User: A tryptophan stands among arginines and a lysine on one helix of this target, a DUF721 domain-containing protein from Thiomonas. How does my 73-residue minibinder meet it?

Target: MRAINSHARNDRFSLLLHREAAGAVARDEALLVRAEAILRSWKQSNGINACRDWDEWLSLIARGPSVVVQVMVSEDEYATRLRQSSPFSVLVPPRKRWALLKEAKHEQGAA

Starting binder: QPRRRLDLAAYSPAQRRALLRARREYKRIRATGGLSEDEAEEIALVIALKILEANGFFFPPRNYEELIDFLQE

Predicted structure:
């Protein structure tokens, strides 16, 4: 049974990814316009099946970049859940995303 | 318990075409030879992501493991 380790690995990957993305947003707040557009596109594509966490991210973006960055890097359960549905992976270069995924996989010991 | 599988039926025709193109290119790069396993994996995954994102297709973190499984099928 590998599902428990997969959840922990995925949460760690998402946290590492968002630490990188939060740095990008802090340096260039205009990146939130792109994140907002992705969220809207996901909602349009999914209709009534849209994830409620996408609305939460839109609400946080409307409150400003400082609130968004705070949630992106927070280690509480609320932020951990929201990161799994977030639009921010695009702000991290693809090769860095794979390096972080490997790091999270290695740290959880699964091979 | 098997991992959740990426369900192509859940995507638009344009999204399905981008996914299949990304997998096709992933496999082509992996089959090329002359690269270490790690190098081939990195290059193939980076190219697959670039194809998807160039087509406006972005994935939240919860979908990355199933995307990787799809590309490797």
């Amino acid at each position: 049974m590998r599902a428990i380790n997969s959840h922990a690995r995925n949460d760690r990957f998402s946290l590492l990814l968002h630490r990188e993305a939060a740095g990008a947003v802090a340096r260039d707040e205009a990146l939130l316009v792109r994140a907002e557009a992705i969220l809207r596109s996901w909602k349009q594509s999914n209709g009534i099946n849209a994830c409620r966490d996408w609305d939460e991210w839109l609400s946080l973006i409307a409150r400003g970049p400082s609130v968004v960055v705070q949630v992106m890097v927070s280690e509480d359960e609320y932020a951990t859940r929201l990161r799994q549905s977030s639009p921010f992976s695009v702000l991290v270069p693809p090769r860095k995303r794979w390096a972080l995924l490997k790091e999270a996989k290695h740290e959880q010991g699964a091979a | 318990q098997p991992r959740r599988r990426l369900d192509l039926a859940a995507y638009s025709p344009a999204q399905r075409r981008a996914l299949l193109r990304a997998r096709r290119e992933y496999k082509r790069i992996r089959a090329t030879g002359g690269l270490s396993e790690d190098e081939a994996e990195e290059i193939a995954l980076v190219i697959a992501l670039k194809i998807l994102e160039a087509n406006g297709f972005f994935f939240p973190p919860r979908n990355y493991e199933e995307l990787i499984d799809f590309l490797q099928e």

Model: That tryptophan, W98, lies against binder L45 and I68. The binder's second helix also covers target P94 and R95, while the following loop and third helix reach W42, Q84 and F13. All structures and binding outcomes here come from computed models rather than measurements.

User: What does P61→A do? This binder proline starts the third helix, against target S14 and Q84.

Model: Predicted affinity falls sharply. The variant cannot be placed reliably, so its contacts are unknown. Proline's rigid ring may hold this junction in shape.

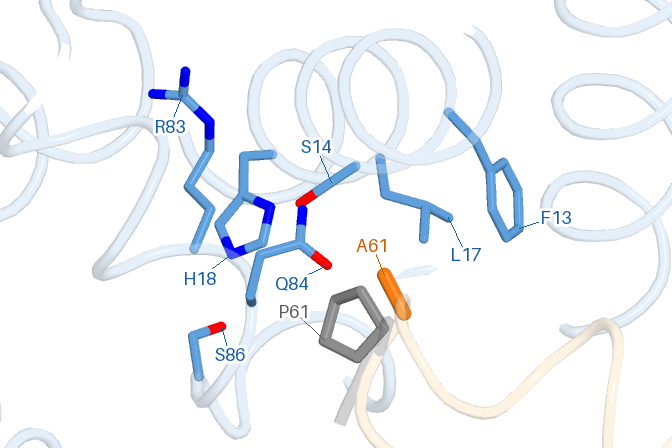
P61→A, with the old side chain gray, the new one orange and target residues, including S14 and Q84, blue. Throughout, dashed lines are the polar contacts of just the one model drawn; some don't hold up in repeat predictions, and the text doesn't count them.

User: And E42→R, in the second helix? The glutamate only grazes target R95.

Model: Predicted affinity rises greatly, making this the incumbent, the design that later mutations build on. The arginine lies against target R95 and W98, while binder D38 gains W98 and both D38 and E41 form salt bridges with target K102. These gains probably outweigh repulsion from R95.

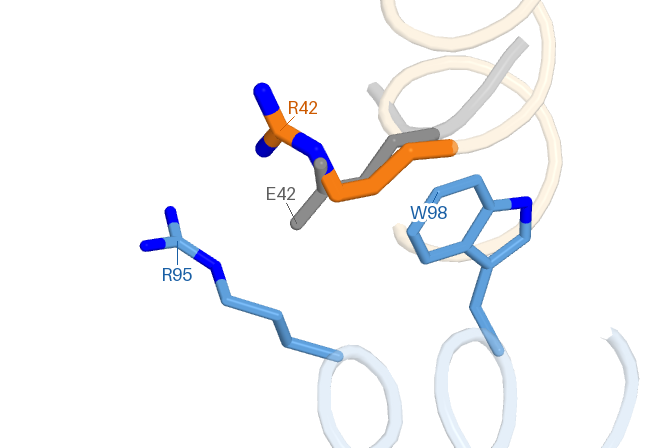
E42→R beside target R95 and W98.

User: Binder Q15, in the first helix, brushes target S45. What about Q15→N?

Model: Predicted affinity is about level, and the incumbent stays. The shorter amide makes no lasting contact, suggesting that touch matters little.

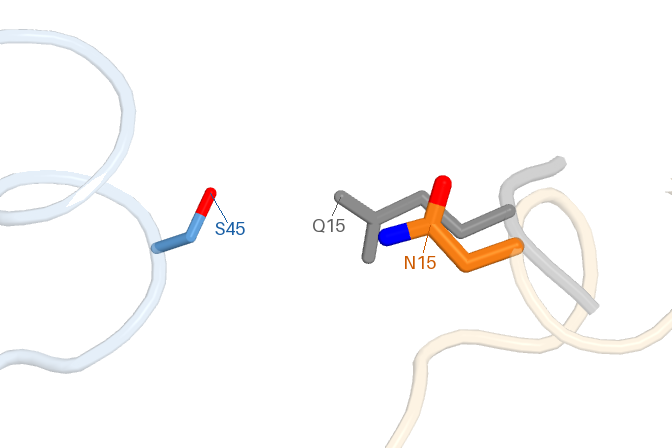
Q15→N near target S45.

User: Next is F58→T + F59→M, in the loop. F58 rests on target I38 and V90, and the backbones of F58 and F59 hydrogen-bond to target W42 and S89, respectively.

Model: The pair is expected to hurt badly. The binder sits differently, with T58 against target Q84, S85 and S86, bonding to the S86 backbone, and M59 skimming L17 and S89. Losing the aromatic rings may unseat the loop, though neither mutation is isolated.

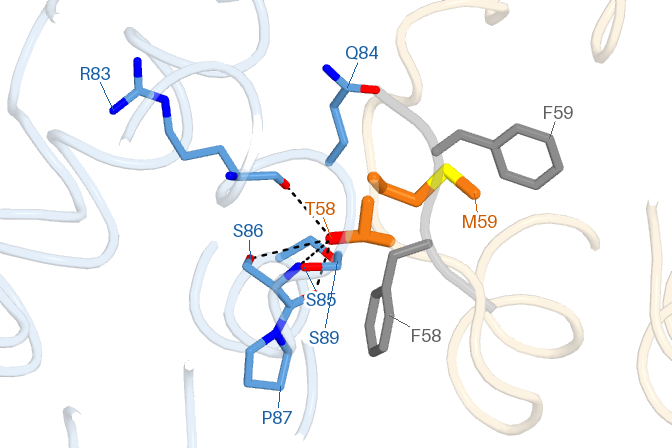
F58→T + F59→M near target Q84, S85, S86 and S89, with the old binder laid onto the new pose.

User: What of L49→Q + F58→Y? Binder L49 touches target P94 from the second helix, and F58 covers I38 and V90.

Model: Predicted affinity falls steeply. Y58 keeps the phenylalanine's contacts, and Q49 keeps P94 while adding a hydrogen bond to target R97. However, binder D38 loses W98, and F59 and Y64 lose S89. Added polarity may suit these nonpolar patches poorly.

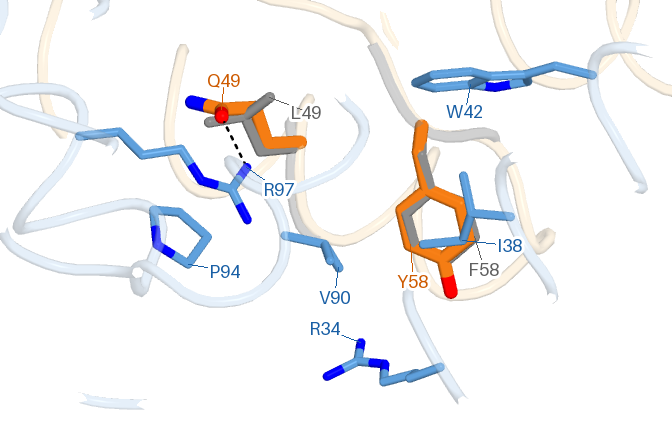
L49→Q + F58→Y with target I38, V90, P94 and R97.

User: How about Q1→S + I43→E? Neither binder residue has a steady target partner.

Model: Together they are expected to help, and both join E42→R in the incumbent. E43, on the second helix, forms a salt bridge with target R95, while S1 stays free. The bridge is the likelier cause, though this trial cannot separate them.

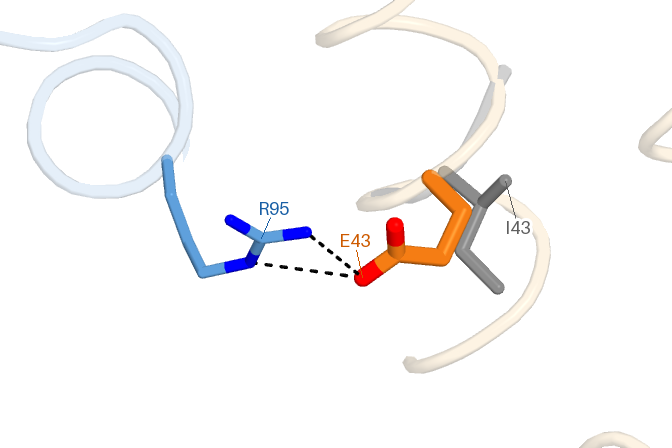
I43→E beside target R95.

User: Binder V46 sits against target P94 and R95. Does V46→I change anything?

Model: Predicted affinity hardly moves, so valine stays. Isoleucine touches the same residues, its extra carbon apparently adding little.

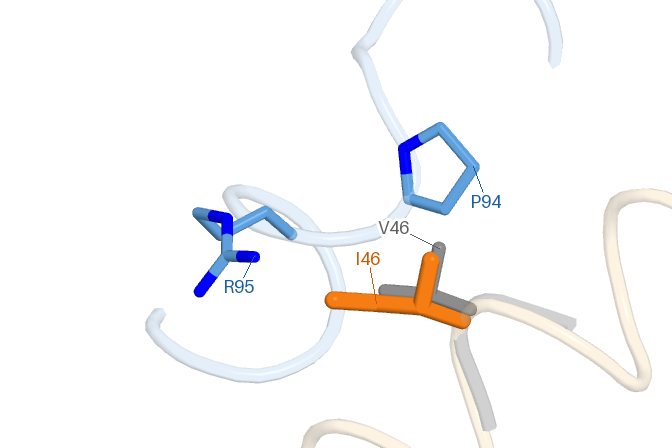
V46→I beside target P94 and R95.

User: And P61→D + E65→K, in the third helix? P61 meets target S14 and Q84, while E65 hydrogen-bonds to S6 and pairs with R9.

Model: There is a large fall in predicted affinity. D61 hydrogen-bonds to S14, and K65 scarcely reaches R9. Binder F58 gains packing against W42, but R42 loses its packing against R95, and backbone bonds to target S89 and Q84 disappear. As with alanine, losing proline's rigidity is a plausible cause.

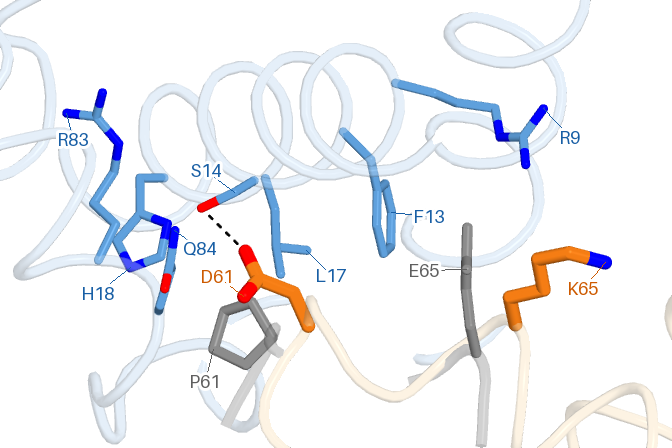
P61→D + E65→K with target R9, S14 and Q84.

User: What if E65→Y alone replaces that partner of target S6 and R9?

Model: Predicted affinity holds steady, and the incumbent is kept. Tyrosine lies against target R9, N10 and L101, and binder L49 gains R97. New packing may offset the lost polar bonds.

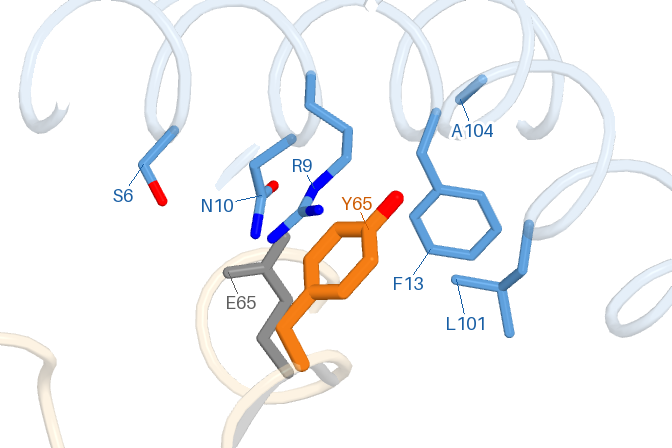
E65→Y among target S6, R9, N10 and L101.

User: Binder K50 just brushes target P94. How does K50→E fare?

Model: It is expected to make little difference and is not kept. Glutamate touches P94 just as lightly, so charge here seems unimportant.

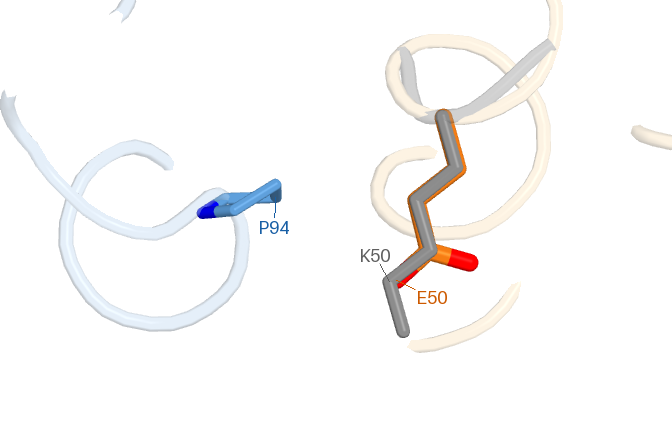
K50→E near target P94.

User: Consider R62→L + Y64→F. Binder R62 holds target Q84 through packing and backbone hydrogen bonds. Y64 touches F13, S89 and R97, hydrogen-bonding to that arginine.

Model: Predicted affinity falls far below the incumbent's. L62 has no stable contact, F64 keeps only F13, binder P61 loses its packing, and F58 loses its bond to W42. The missing hydroxyl could explain losing R97, but either mutation might loosen the region.

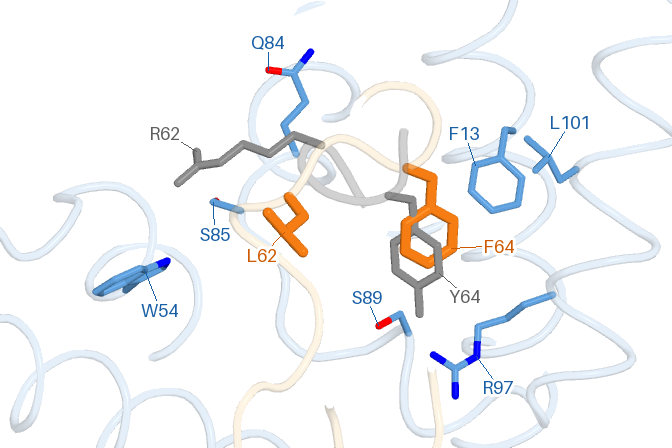
R62→L + Y64→F with target F13, Q84, S89 and R97.

User: What about F58→M + Y64→V, replacing the ring on target I38 and V90 and the one on F13, S89 and R97?

Model: This is expected to hurt severely. No dependable arrangement of the complex emerges, so there are no contacts to read. Perhaps neither replacement fills the space of a ring.

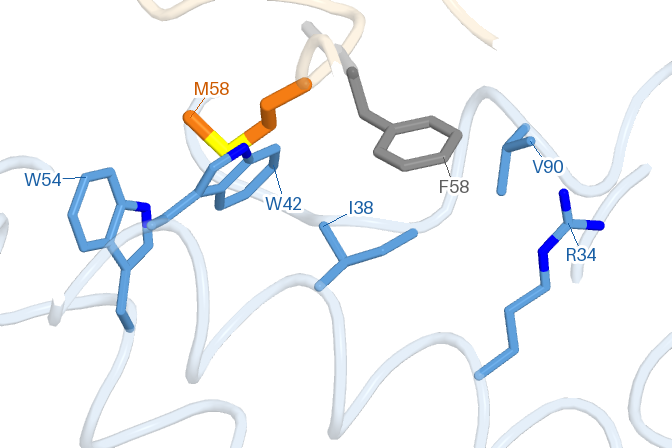
F58→M near target I38, W42 and V90, with the variant laid onto the earlier design's pose.

User: And E41→T + I68→F? Binder E41 touches target W98 and pairs with K102, while I68 now only grazes L101.

Model: Predicted affinity falls a long way. Both new residues touch W98, and binder D38 gains packing against K102, but the E41 salt bridge and the bond from F59 to target S89 vanish. Lost charge pairing or the added bulk could be responsible.

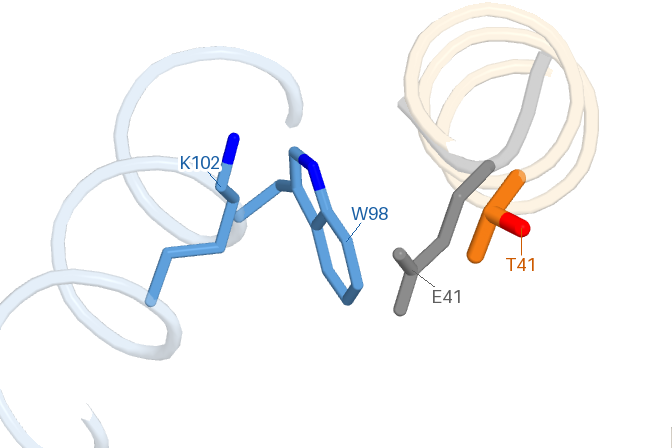
E41→T beside target W98 and K102.

User: How about R42→K + E65→A? Binder R42 lies against target R95 and W98, and E65 bonds to S6 and R9.

Model: Predicted affinity is essentially unchanged, and the incumbent stands. Lysine keeps W98, suggesting that another long, positive side chain serves there. Alanine has no steady partner, so the E65 bonds look dispensable.

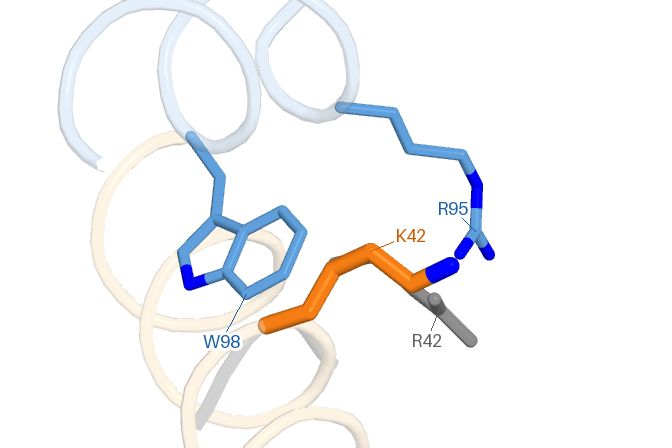
R42→K beside target R95 and W98.

User: Binder E43 pairs with target R95. What follows from E43→H?

Model: Predicted affinity falls. Histidine makes no lasting contact, which supports the salt bridge as the source of the earlier gain.

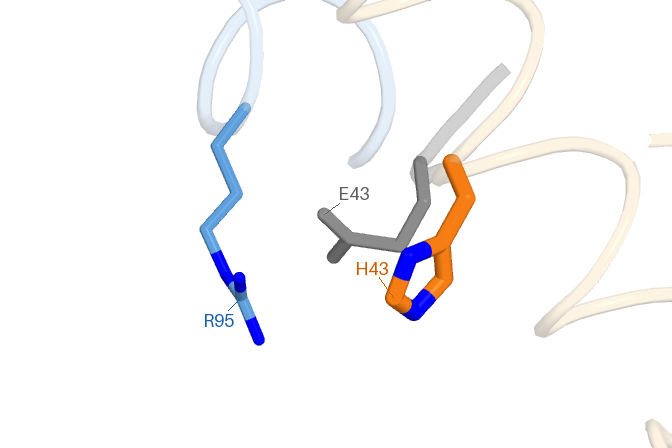
E43→H near target R95.

User: And P60→Y? This loop proline rests on target W42 and S85.

Model: It is expected to hurt, so proline stays. Tyrosine keeps both contacts and adds target W54, but binder Y64 loses S89. The loop's shape may matter more than extra contact.

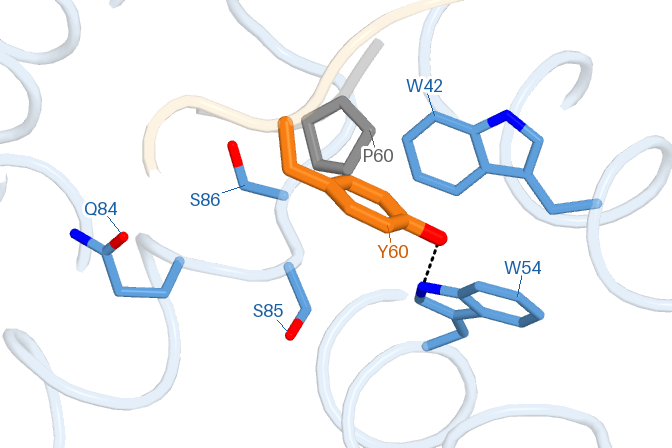
P60→Y with target W42, W54 and S85.

User: Which design comes out best overall?

Model: The incumbent carrying Q1→S + E42→R + I43→E, with predicted affinity far above the start and a confidently modelled interface.

Final binder: SPRRRLDLAAYSPAQRRALLRARREYKRIRATGGLSEDEAEREALVIALKILEANGFFFPPRNYEELIDFLQE

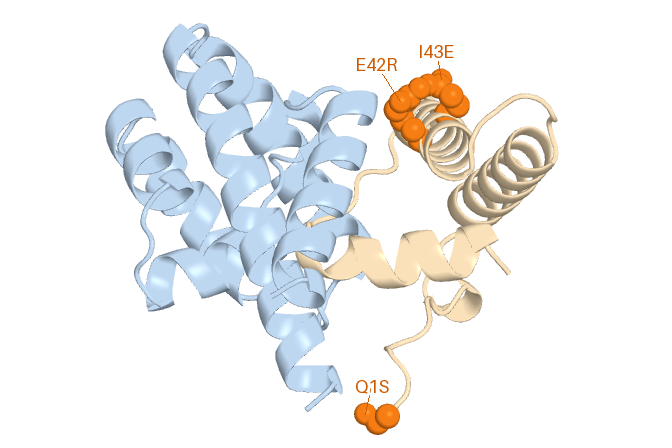
The final complex, with the target pale blue, the binder pale orange and the changed side chains as orange spheres.

User: What does this target want from a binder?

Model: Along the binder's second helix, the predictions favor acidic residues at 38 and 41 facing target K102, glutamate at 43 facing R95, and arginine or lysine at 42 against W98. Nonpolar L45, valine or isoleucine at 46, and L49 complete that face.

In the loop and third helix, they favor keeping F58 against target I38 and V90, prolines at 60 and 61, the backbone bonds of F59 and R62, and Y64 against target F13 and R97. The evidence for binder positions 41, 49, 58, 59, 62 and 64 comes from paired mutations, and that for 38 and 45 from contacts alone.

Binder positions 15, 50 and 65 look tolerant. The predictions argue against replacing either proline, removing the aromatic rings, adding polarity over the nonpolar patches, or giving up the salt bridges to target R95 and K102.